# Nanobody mutations against a BrnT family toxin

The target is a BrnT family toxin from Pseudomonadota.

Target sequence: MGPALKFDWDDDKASSNVAKHGIGFEYAVRVFLDADRVDFDVSRSEDGEERRKTVGMIEQRLFAVVYTERPSSIRIISARRCNGKEQRRYGTFQA

Starting nanobody (both chains are numbered sequentially): QVQLVESGGGLVQAGGSLTLSCVASGRTFLINAMGWFRQAPGKEREFVAAIRLSDGRTNYADSVKGRFTISRDDAKNTVYLQMNSLKPEETAVYYCAAGSNFRQLILGEGDLYWGQGTQVTVSS

Predicted complex (target, then binder):
């Protein structure tokens, strides 16, 4: 068993995400329980920070979560339902 | 962050055998696939073998089937590549790779974690 995992986020971003997408970050982190989630390249290089995007299943629905790895935590940046392109790509990589 | 460290590379005669190891550390819950790629001088990096960590499913490049075996030791977060009947053209830097999705790893797609590589030299 690895060490306990910690997720964090900016509270203002979490509130904005609920307002925009109806999704709380506490719920969205369940995407990491999908052992077959699909990683996507994040094209926003202007940030200079290494952001990652993953698409995974929570309760039979697909979510796209953007996050970054910090030394002590995984920081959640945004979460939403998948668009059609992401859903098709997720399906492509299922066994 | 996931760190991958390869070992076991070296010089071996054609027809010989070598075992590579890759140890994963850090946030290993982020990965469900590990595998090997190789890059010979002047050539593009190519897929060699992969294993899905959740169930042990494997996949091999056609060029190595029957001669190479990928395996794992879950207790050590380690995968191994047993390479038998090595050929001089298999001289390359061998890279460990890891990611969340087995099929993405096989295709070299997504945000994969990469090791620094270990040199394998097969002499005639």
């Amino acid at each position: 068993m690895g060490p306990a995992l910690k997720f964090d986020w900016d509270d203002d971003k979490a509130s904005s995400n609920v307002a925009k997408h109806g999704i709380g970050f506490e719920y969205a982190v369940r995407v990491f329980l999908d052992a077959d989630r699909v990683d996507f390249d994040v094209s926003r290089s202007e940030d200079g920070e290494e952001r990652r995007k993953t698409v995974g299943m929570i309760e039979q629905r697909l979510f796209a979560v953007v996050y970054t790895e910090r030394p002590s935590s995984i920081r959640i940046i945004s979460a939403r339902r998948c668009n059609g392109k992401e859903q098709r790509r997720y399906g492509t990589f299922q066994a | 962050q996931v760190q991958l460290v390869e070992s076991g590379g070296g010089l071996v005669q054609a027809g010989g055998s070598l075992t590579l190891s890759c140890v994963a550390s850090g946030r290993t819950f982020l990965i469900n696939a590990m595998g090997w790629f190789r890059q010979a001088p002047g050539k593009e990096r190519e897929f060699v073998a992969a294993i899905r960590l959740s169930d042990g499913r494997t996949n091999y490049a056609d060029s190595v089937k029957g001669r190479f075996t990928i395996s794992r030791d879950d207790a050590k977060n380690t995968v191994y590549l047993q390479m038998n009947s090595l050929k001089p053209e298999e001289t390359a830097v061998y890279y460990c790779a890891a990611g969340s999705n087995f099929r993405q790893l096989i295709l070299g797609e997504g945000d994969l974690y990469w090791g620094q590589g270990t040199q394998v030299t097969v002499s005639s």

All structures here are computer models, and every effect on binding is predicted from them, not measured.

## The CDR3 and CDR1 loops

Problem: With the starting nanobody as the parent, what does Q104Y in CDR3 do?

Solution: It is predicted to weaken binding greatly. The glutamine lies against target V38, D39 and F93 and hydrogen-bonds to the backbone of D39. The mutant cannot be placed reliably, so its contacts are unknown, but a rigid aromatic ring probably cannot reproduce the fit of a slender amide.

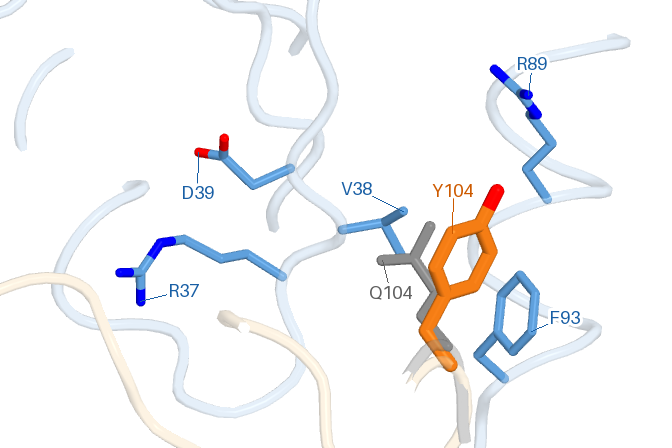
Q104Y near target V38, D39 and F93, with the old side chain in gray, the new one in orange and target residues in blue. Here and below, any dashes link polar atoms that lie close in one sampled model; the text follows the consensus of the predictions, so the two can differ.

Problem: How does the CDR1 pair F29D and L30G compare with the parent?

Solution: Predicted binding is far weaker. Binder F29 touches target L5, F7, F32 and I74, while L30 shares F32 and I74 and bonds through its backbone to target R37. No dependable arrangement emerges for the mutant. A charge and a missing side chain would both leave this hydrophobic patch poorly covered, though their effects cannot be separated.

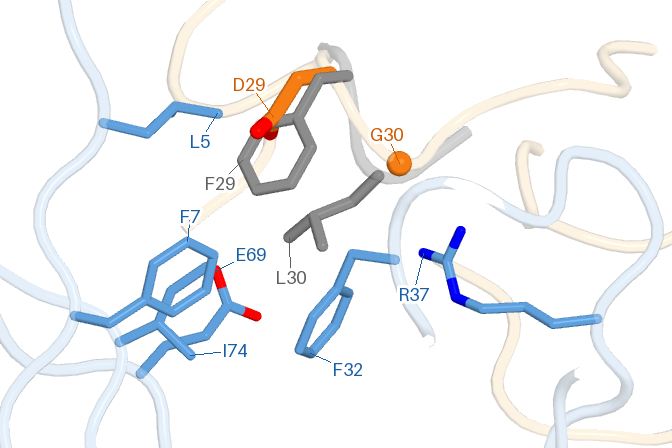
F29D and L30G, laid onto the parent's pose, with target L5, F7, F32 and I74.

Problem: What happens when CDR3 takes both S100W and E109Y?

Solution: Together they are predicted to weaken binding sharply. In the parent, S100 rests against target R37 and hydrogen-bonds to its backbone and to target D39. Binder E109 forms a salt bridge with target R89 and touches F93. The mutant's position is uncertain, so crowding and the loss of a charge pair are only possible explanations.

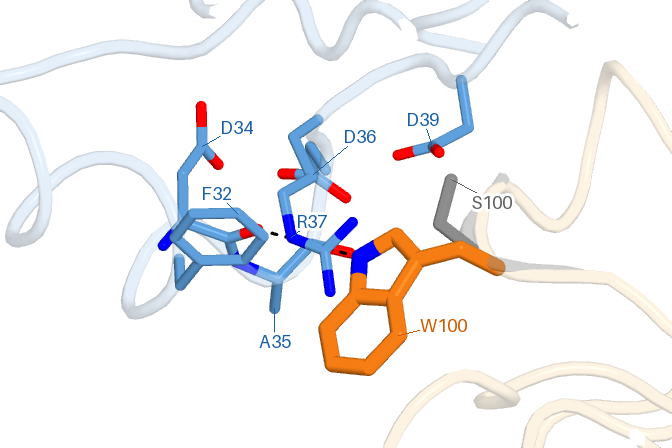
S100W from the double mutant, near target D36, R37 and D39.

Problem: And what does S100W do alone?

Solution: It is predicted to weaken binding, though less than the pair, and again the complex cannot be modelled with confidence. Tryptophan is probably too large for the serine's place beside target R37 and D39. The comparison suggests that E109Y adds a cost of its own in the double mutant.

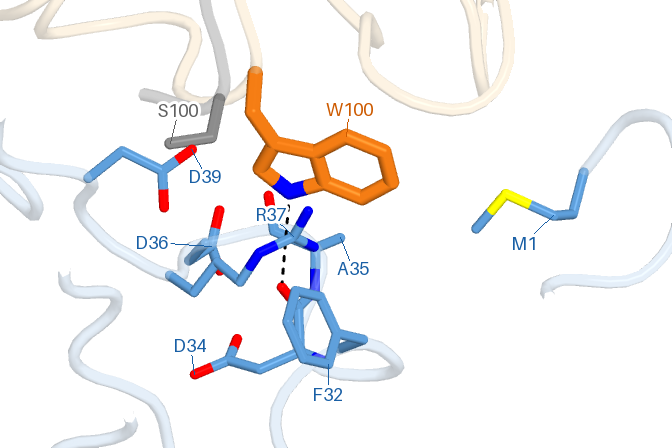
S100W alone, near target A35, R37 and D39.

## CDR1 and the middle of CDR3

Problem: How does lysine fare in CDR1, as L30K?

Solution: This mutation is predicted to weaken binding severely, and it yields no trustworthy structure. Lysine would bring a positive charge to where leucine meets the nonpolar target residues F32 and I74, close to the positive target R37. Both the charge and the changed shape may be at fault.

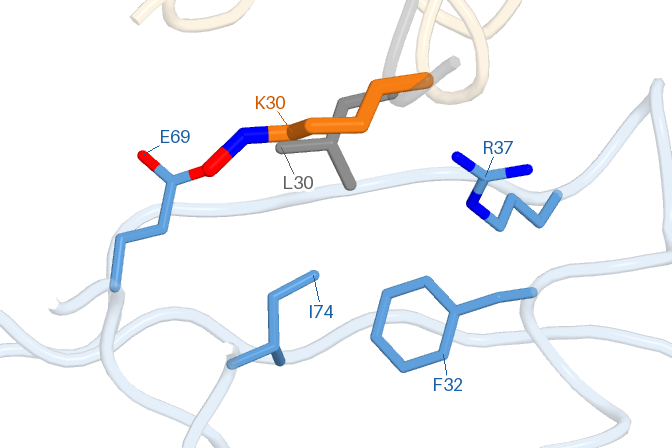
L30K with target F32, R37 and I74.

Problem: What follows from combining R27E in CDR1 with E109Q in CDR3?

Solution: The pair is predicted to weaken binding. Binder R27 forms a salt bridge with target E69, hydrogen-bonds to the backbone of R70, P71 and S73, and touches I74. Glutamate gives these up and puts a like charge beside E69, and binder Q1 loses its bond to E69 too. Q109 stays against target F93 but lacks the salt bridge to R89. Repulsion is a plausible cause, although neither mutation is isolated.

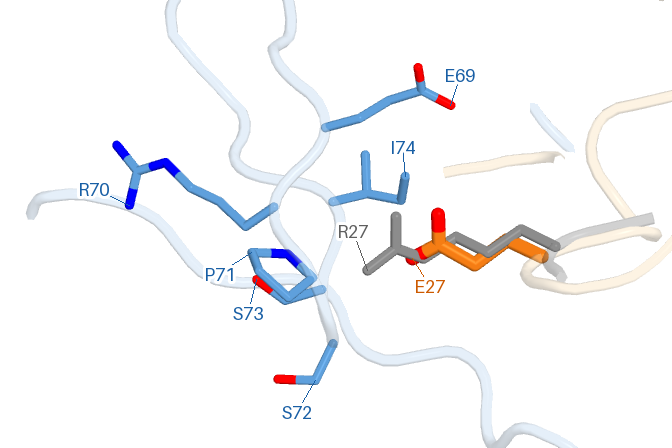
R27E beside target E69, R70, P71, S73 and I74.

Problem: What is the effect of S100A with L107Q, both in CDR3?

Solution: They are predicted to strengthen binding, and this mutant becomes the parent. Alanine stays against target R37 without the serine's hydrogen bonds, and Q107 only grazes target F93, which the leucine touched fully. Elsewhere, binder N101 gains contact with target V38, D111 moves against target D41 and near the like-charged E50, and F29 leaves target L5.

These contacts do not clearly explain the gain, and neither mutation can take the credit alone. Set beside S100W, the result suggests that small size matters more at position 100 than a hydroxyl does.

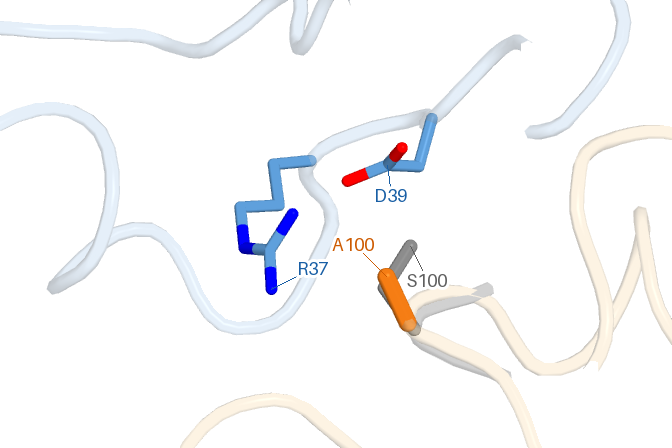
S100A with target R37 and D39.

Problem: What does exchanging leucine for its isomer, L30I, do in CDR1?

Solution: Binding is predicted to weaken greatly, and the mutant has no reliable placement. Isoleucine is similarly hydrophobic but branches closer to the backbone. The site by target F32 and I74 therefore seems to select for shape as well as nonpolar character.

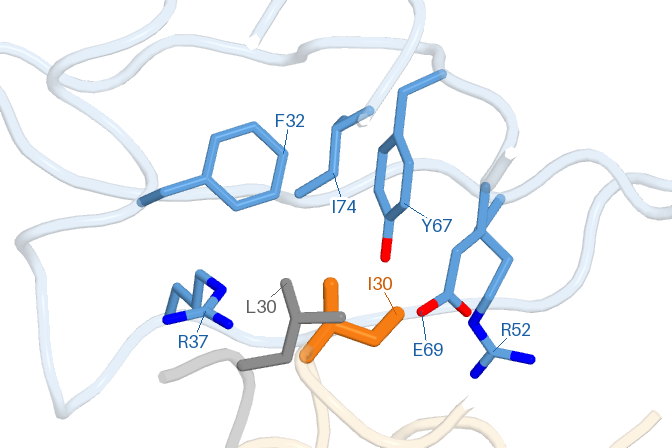
L30I among target F32, R37, Y67 and I74.

Problem: How do R27T and L30M work together in CDR1?

Solution: The prediction is for much weaker binding. Threonine hydrogen-bonds to target E69 but loses the arginine's salt bridge and its bonds to the target backbone. Methionine keeps the leucine's contacts and also reaches target Y67, while binder N101 loses touch with target V38. Either mutation could be responsible, and the added hydrophobic contact does not rescue the pair.

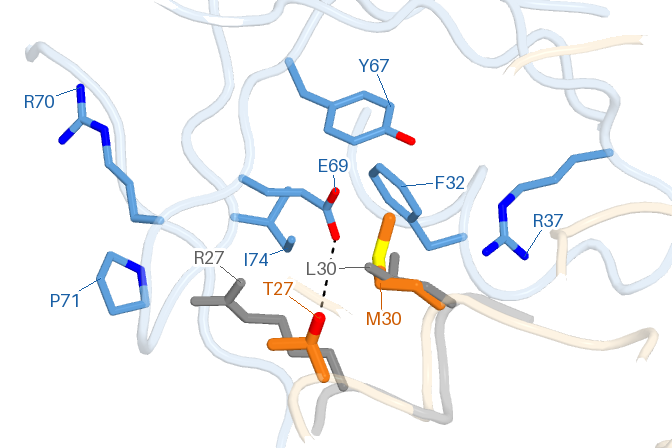
R27T and L30M with target F32, Y67, E69 and I74.

## Around the target's C-terminal end

Problem: Does R103H in CDR3 change anything?

Solution: Predicted binding is essentially unchanged, so the parent stays. Arginine lies along target F93 and A95. Histidine keeps both, adds Q94 and hydrogen-bonds to the backbone of A95, while binder R57 loses its own bond to that backbone. The gain and loss may cancel, or the end of the target chain may contribute little.

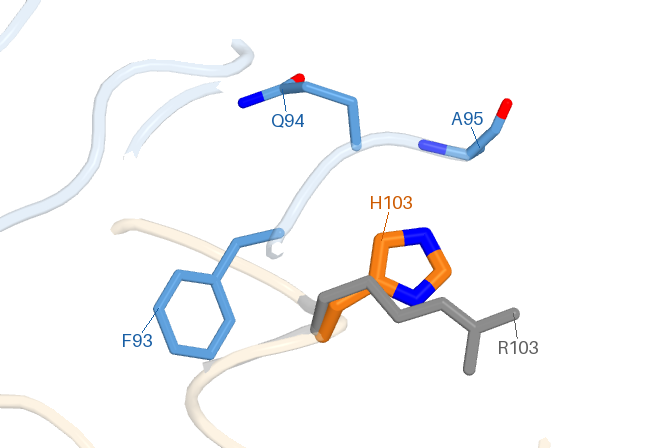
R103H with target F93, Q94 and A95.

Problem: What about Q104L in CDR3?

Solution: A large loss of binding is predicted, with no convincing model of the complex. Leucine is near glutamine in size and could in principle suit target V38 and F93, but its side chain cannot hydrogen-bond to the backbone of target D39. Taken with Q104Y, this suggests that the amide matters.

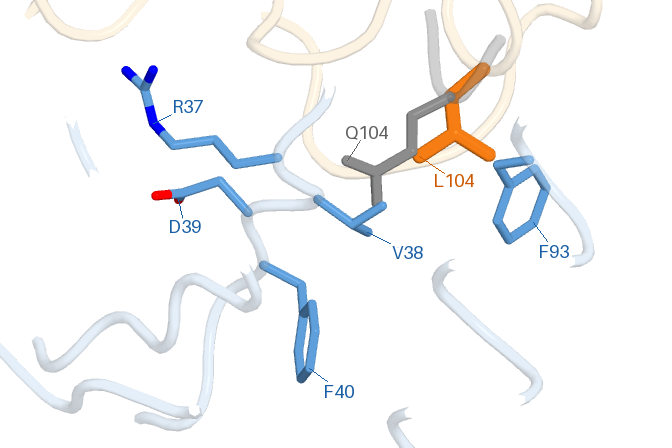
Q104L near target V38, D39 and F93.

Problem: What comes of R52K in the binder's CDR2?

Solution: It is predicted to strengthen binding greatly, and the mutant is the new parent. The arginine only brushes target A95, whereas lysine forms a salt bridge with target D36. Binder N32 also trades a backbone hydrogen bond for side-on contact with target A35, and binder R27 settles against target S73. Since the charge is the same, the gain probably comes from where lysine can put it.

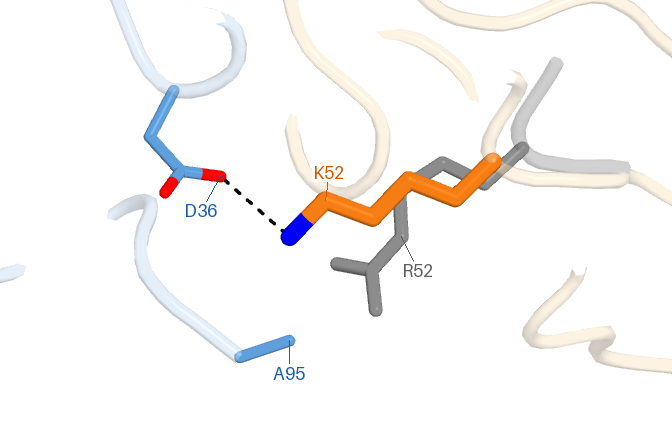
Binder mutation R52K with target D36 and A95.

Problem: How does the charge reversal E109K in CDR3 turn out?

Solution: It leaves predicted binding about level and is not kept. In this parent, E109 no longer pairs with target R89 and simply touches target F93, as lysine also does. With no ionic partner engaged, the sign of the charge appears to matter little.

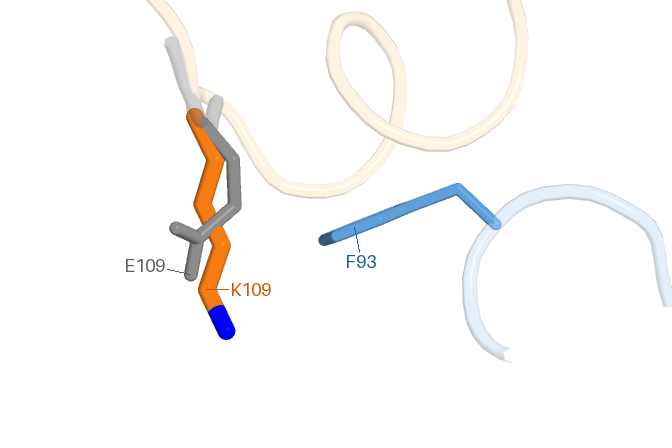
E109K beside target F93.

## The base of CDR3 and its neighbors across the interface

Problem: What does D111I in CDR3 do?

Solution: The mutation is predicted to strengthen binding and is carried forward. Aspartate forms a salt bridge with target R52, but it also sits near the acidic target residues D41 and E50. Isoleucine makes only glancing contact with that arginine, while binder L112 comes to rest against it and F29 gains contact with target I74. Relief from repulsion probably outweighs the lost salt bridge.

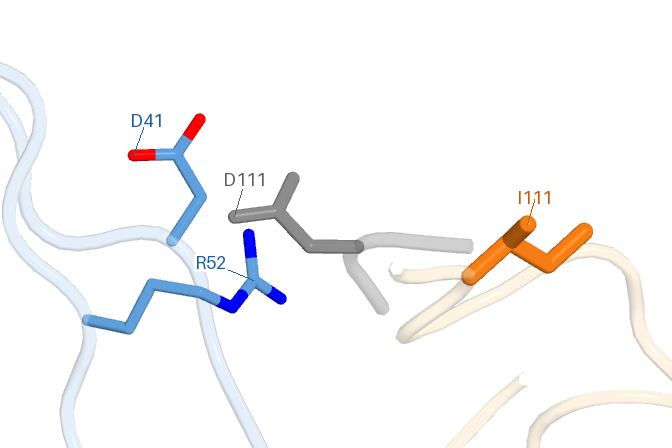
D111I with target D41 and R52.

Problem: What if two arginines go at once, through R27L in CDR1 and R103M in CDR3?

Solution: Binding is predicted to stay much the same, and the parent is retained. Leucine gives up the salt bridge to target E69 and the bonds to the backbone of R70 and P71, lying against S72 and S73 instead. Binder Q1 gains contact and a backbone hydrogen bond with target P71, which may compensate. Methionine touches target F93 and A95 just as arginine does. Despite its rich contacts, R27 is replaceable in this combination.

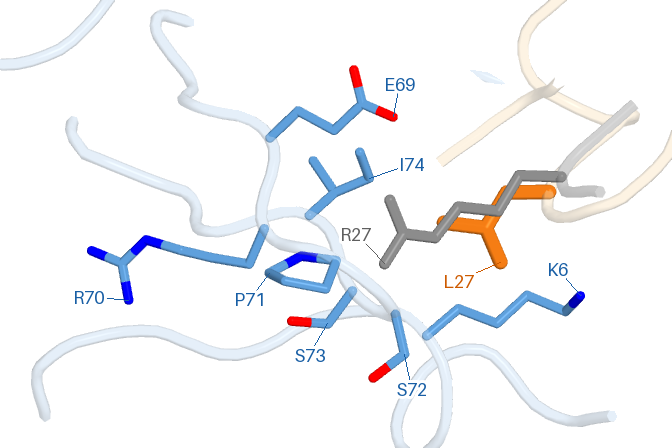
R27L with target E69, P71, S72 and S73.

Problem: How does CDR1 respond to L30P?

Solution: Proline is predicted to weaken binding. It keeps target F32 and the backbone bond to R37, but exchanges I74 for L5. Binder F29 picks up target F32 and Y67, while R27 loses contacts with target E69 and P71, and N101 leaves target V38. The short ring seems to rearrange the loop without reproducing leucine's fit.

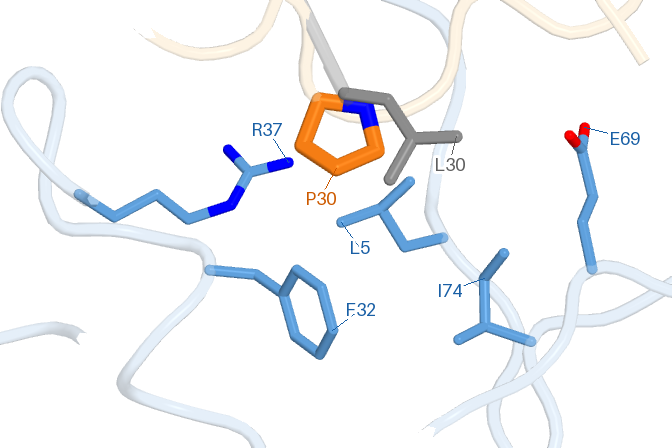
L30P with target L5, F32, R37 and I74.

Problem: What is the result of N101H and L112T in CDR3?

Solution: This mutant is predicted to bind more weakly. Asparagine hydrogen-bonds to the backbone of target D36 and R37 and touches V38. Histidine keeps the D36 bond, swaps the R37 bond for bonds to F93 and Q94, and lies against D36, R37, V38 and F93. Threonine, meanwhile, nearly loses the leucine's contact with target R52. That retreat or crowding by histidine could explain the result, but the two are not tested apart.

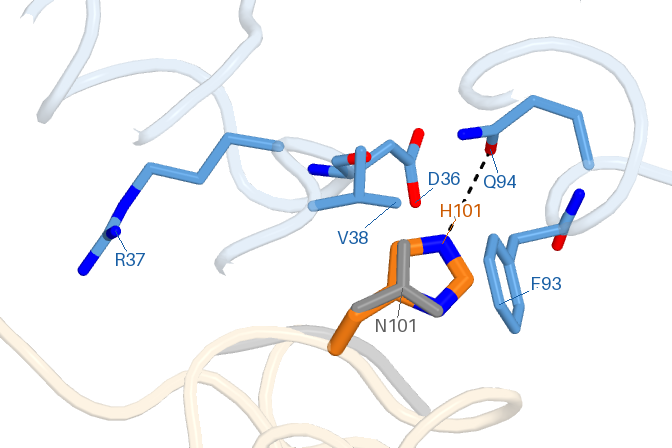
N101H among target D36, R37, V38, F93 and Q94.

Problem: Where do F29L in CDR1 and L112K in CDR3 leave the design?

Solution: They make little difference to predicted binding and are not adopted. Position 29 shifts from target M1, F7 and I74 to G2 and L5. Binder R27 and L30 also reach target L5, and T28 bonds to the backbone of G2. Lysine keeps contact with target R52 and adds salt bridges to E50 and E69. These may offset a poorer hydrophobic fit, or both mutations may be neutral.

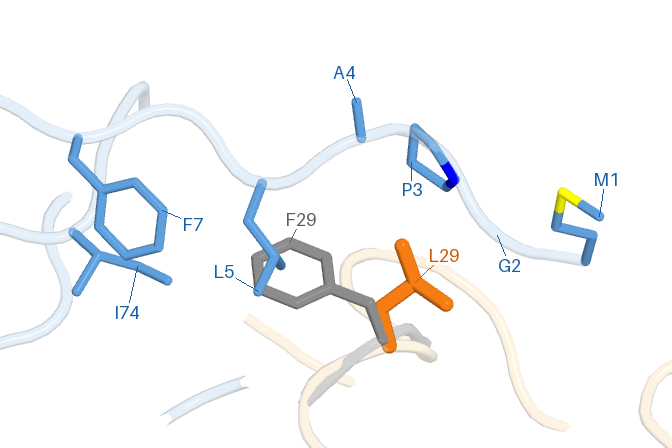
F29L near target M1, G2, L5, F7 and I74.

Problem: What happens when Q104N shortens this CDR3 side chain by one carbon?

Solution: It is predicted to weaken binding substantially. Asparagine still hydrogen-bonds to the backbone of target D39 but no longer touches V38 or F93. Binder R27 and F29 also lose target I74, with F29 gaining L5. Considered with tyrosine and leucine, this implies that the site needs both glutamine's amide and its reach.

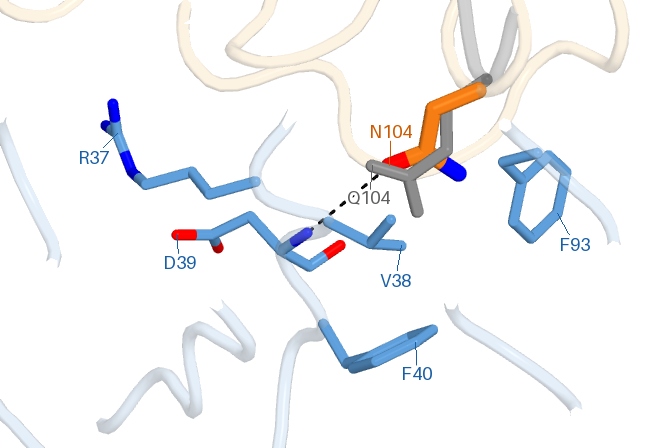
Q104N with target V38, D39 and F93.

## The whole interface

The best design carries R52K, S100A, L107Q and D111I. It is predicted to bind far more strongly than the starting nanobody, and its interface is modelled with confidence.

Final sequence: QVQLVESGGGLVQAGGSLTLSCVASGRTFLINAMGWFRQAPGKEREFVAAIKLSDGRTNYADSVKGRFTISRDDAKNTVYLQMNSLKPEETAVYYCAAGANFRQLIQGEGILYWGQGTQVTVSS

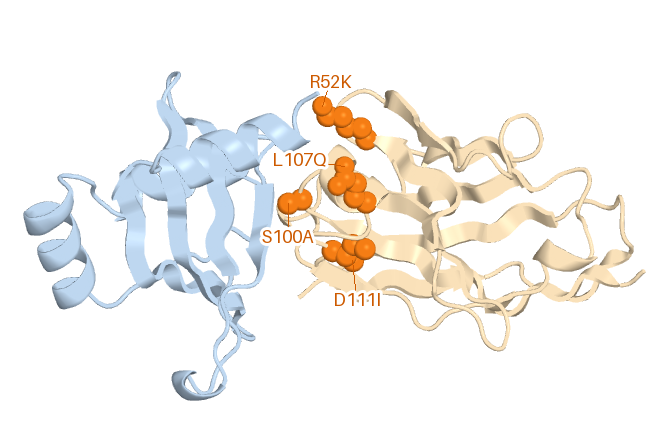
The final complex, with the target in pale blue, the binder in pale orange and the side chains that differ from the start as orange spheres.

The predictions favor leucine at binder position 30, against target F32 and I74, with a hydrophobic neighbor at 29. They favor glutamine at 104, long enough to touch target V38 and F93 while bonding to the backbone of D39. Even close relatives fare badly at 30 and 104. Lysine is preferred at binder position 52, where it pairs with target D36, and a small residue suits position 100 beside target R37, with alanine succeeding alongside L107Q.

Binder R27, facing target E69, and N101, along the backbone of target D36 and R37, are reasonable to keep, though both are changed only in paired mutants. Positions 103 and 109, near target F93, look more tolerant.

The models argue against bulk at 100, charge on the hydrophobic CDR1 patch, and acidic side chains facing target D41, E50 or E69. At 111, an uncharged isoleucine is favored even at the cost of a salt bridge.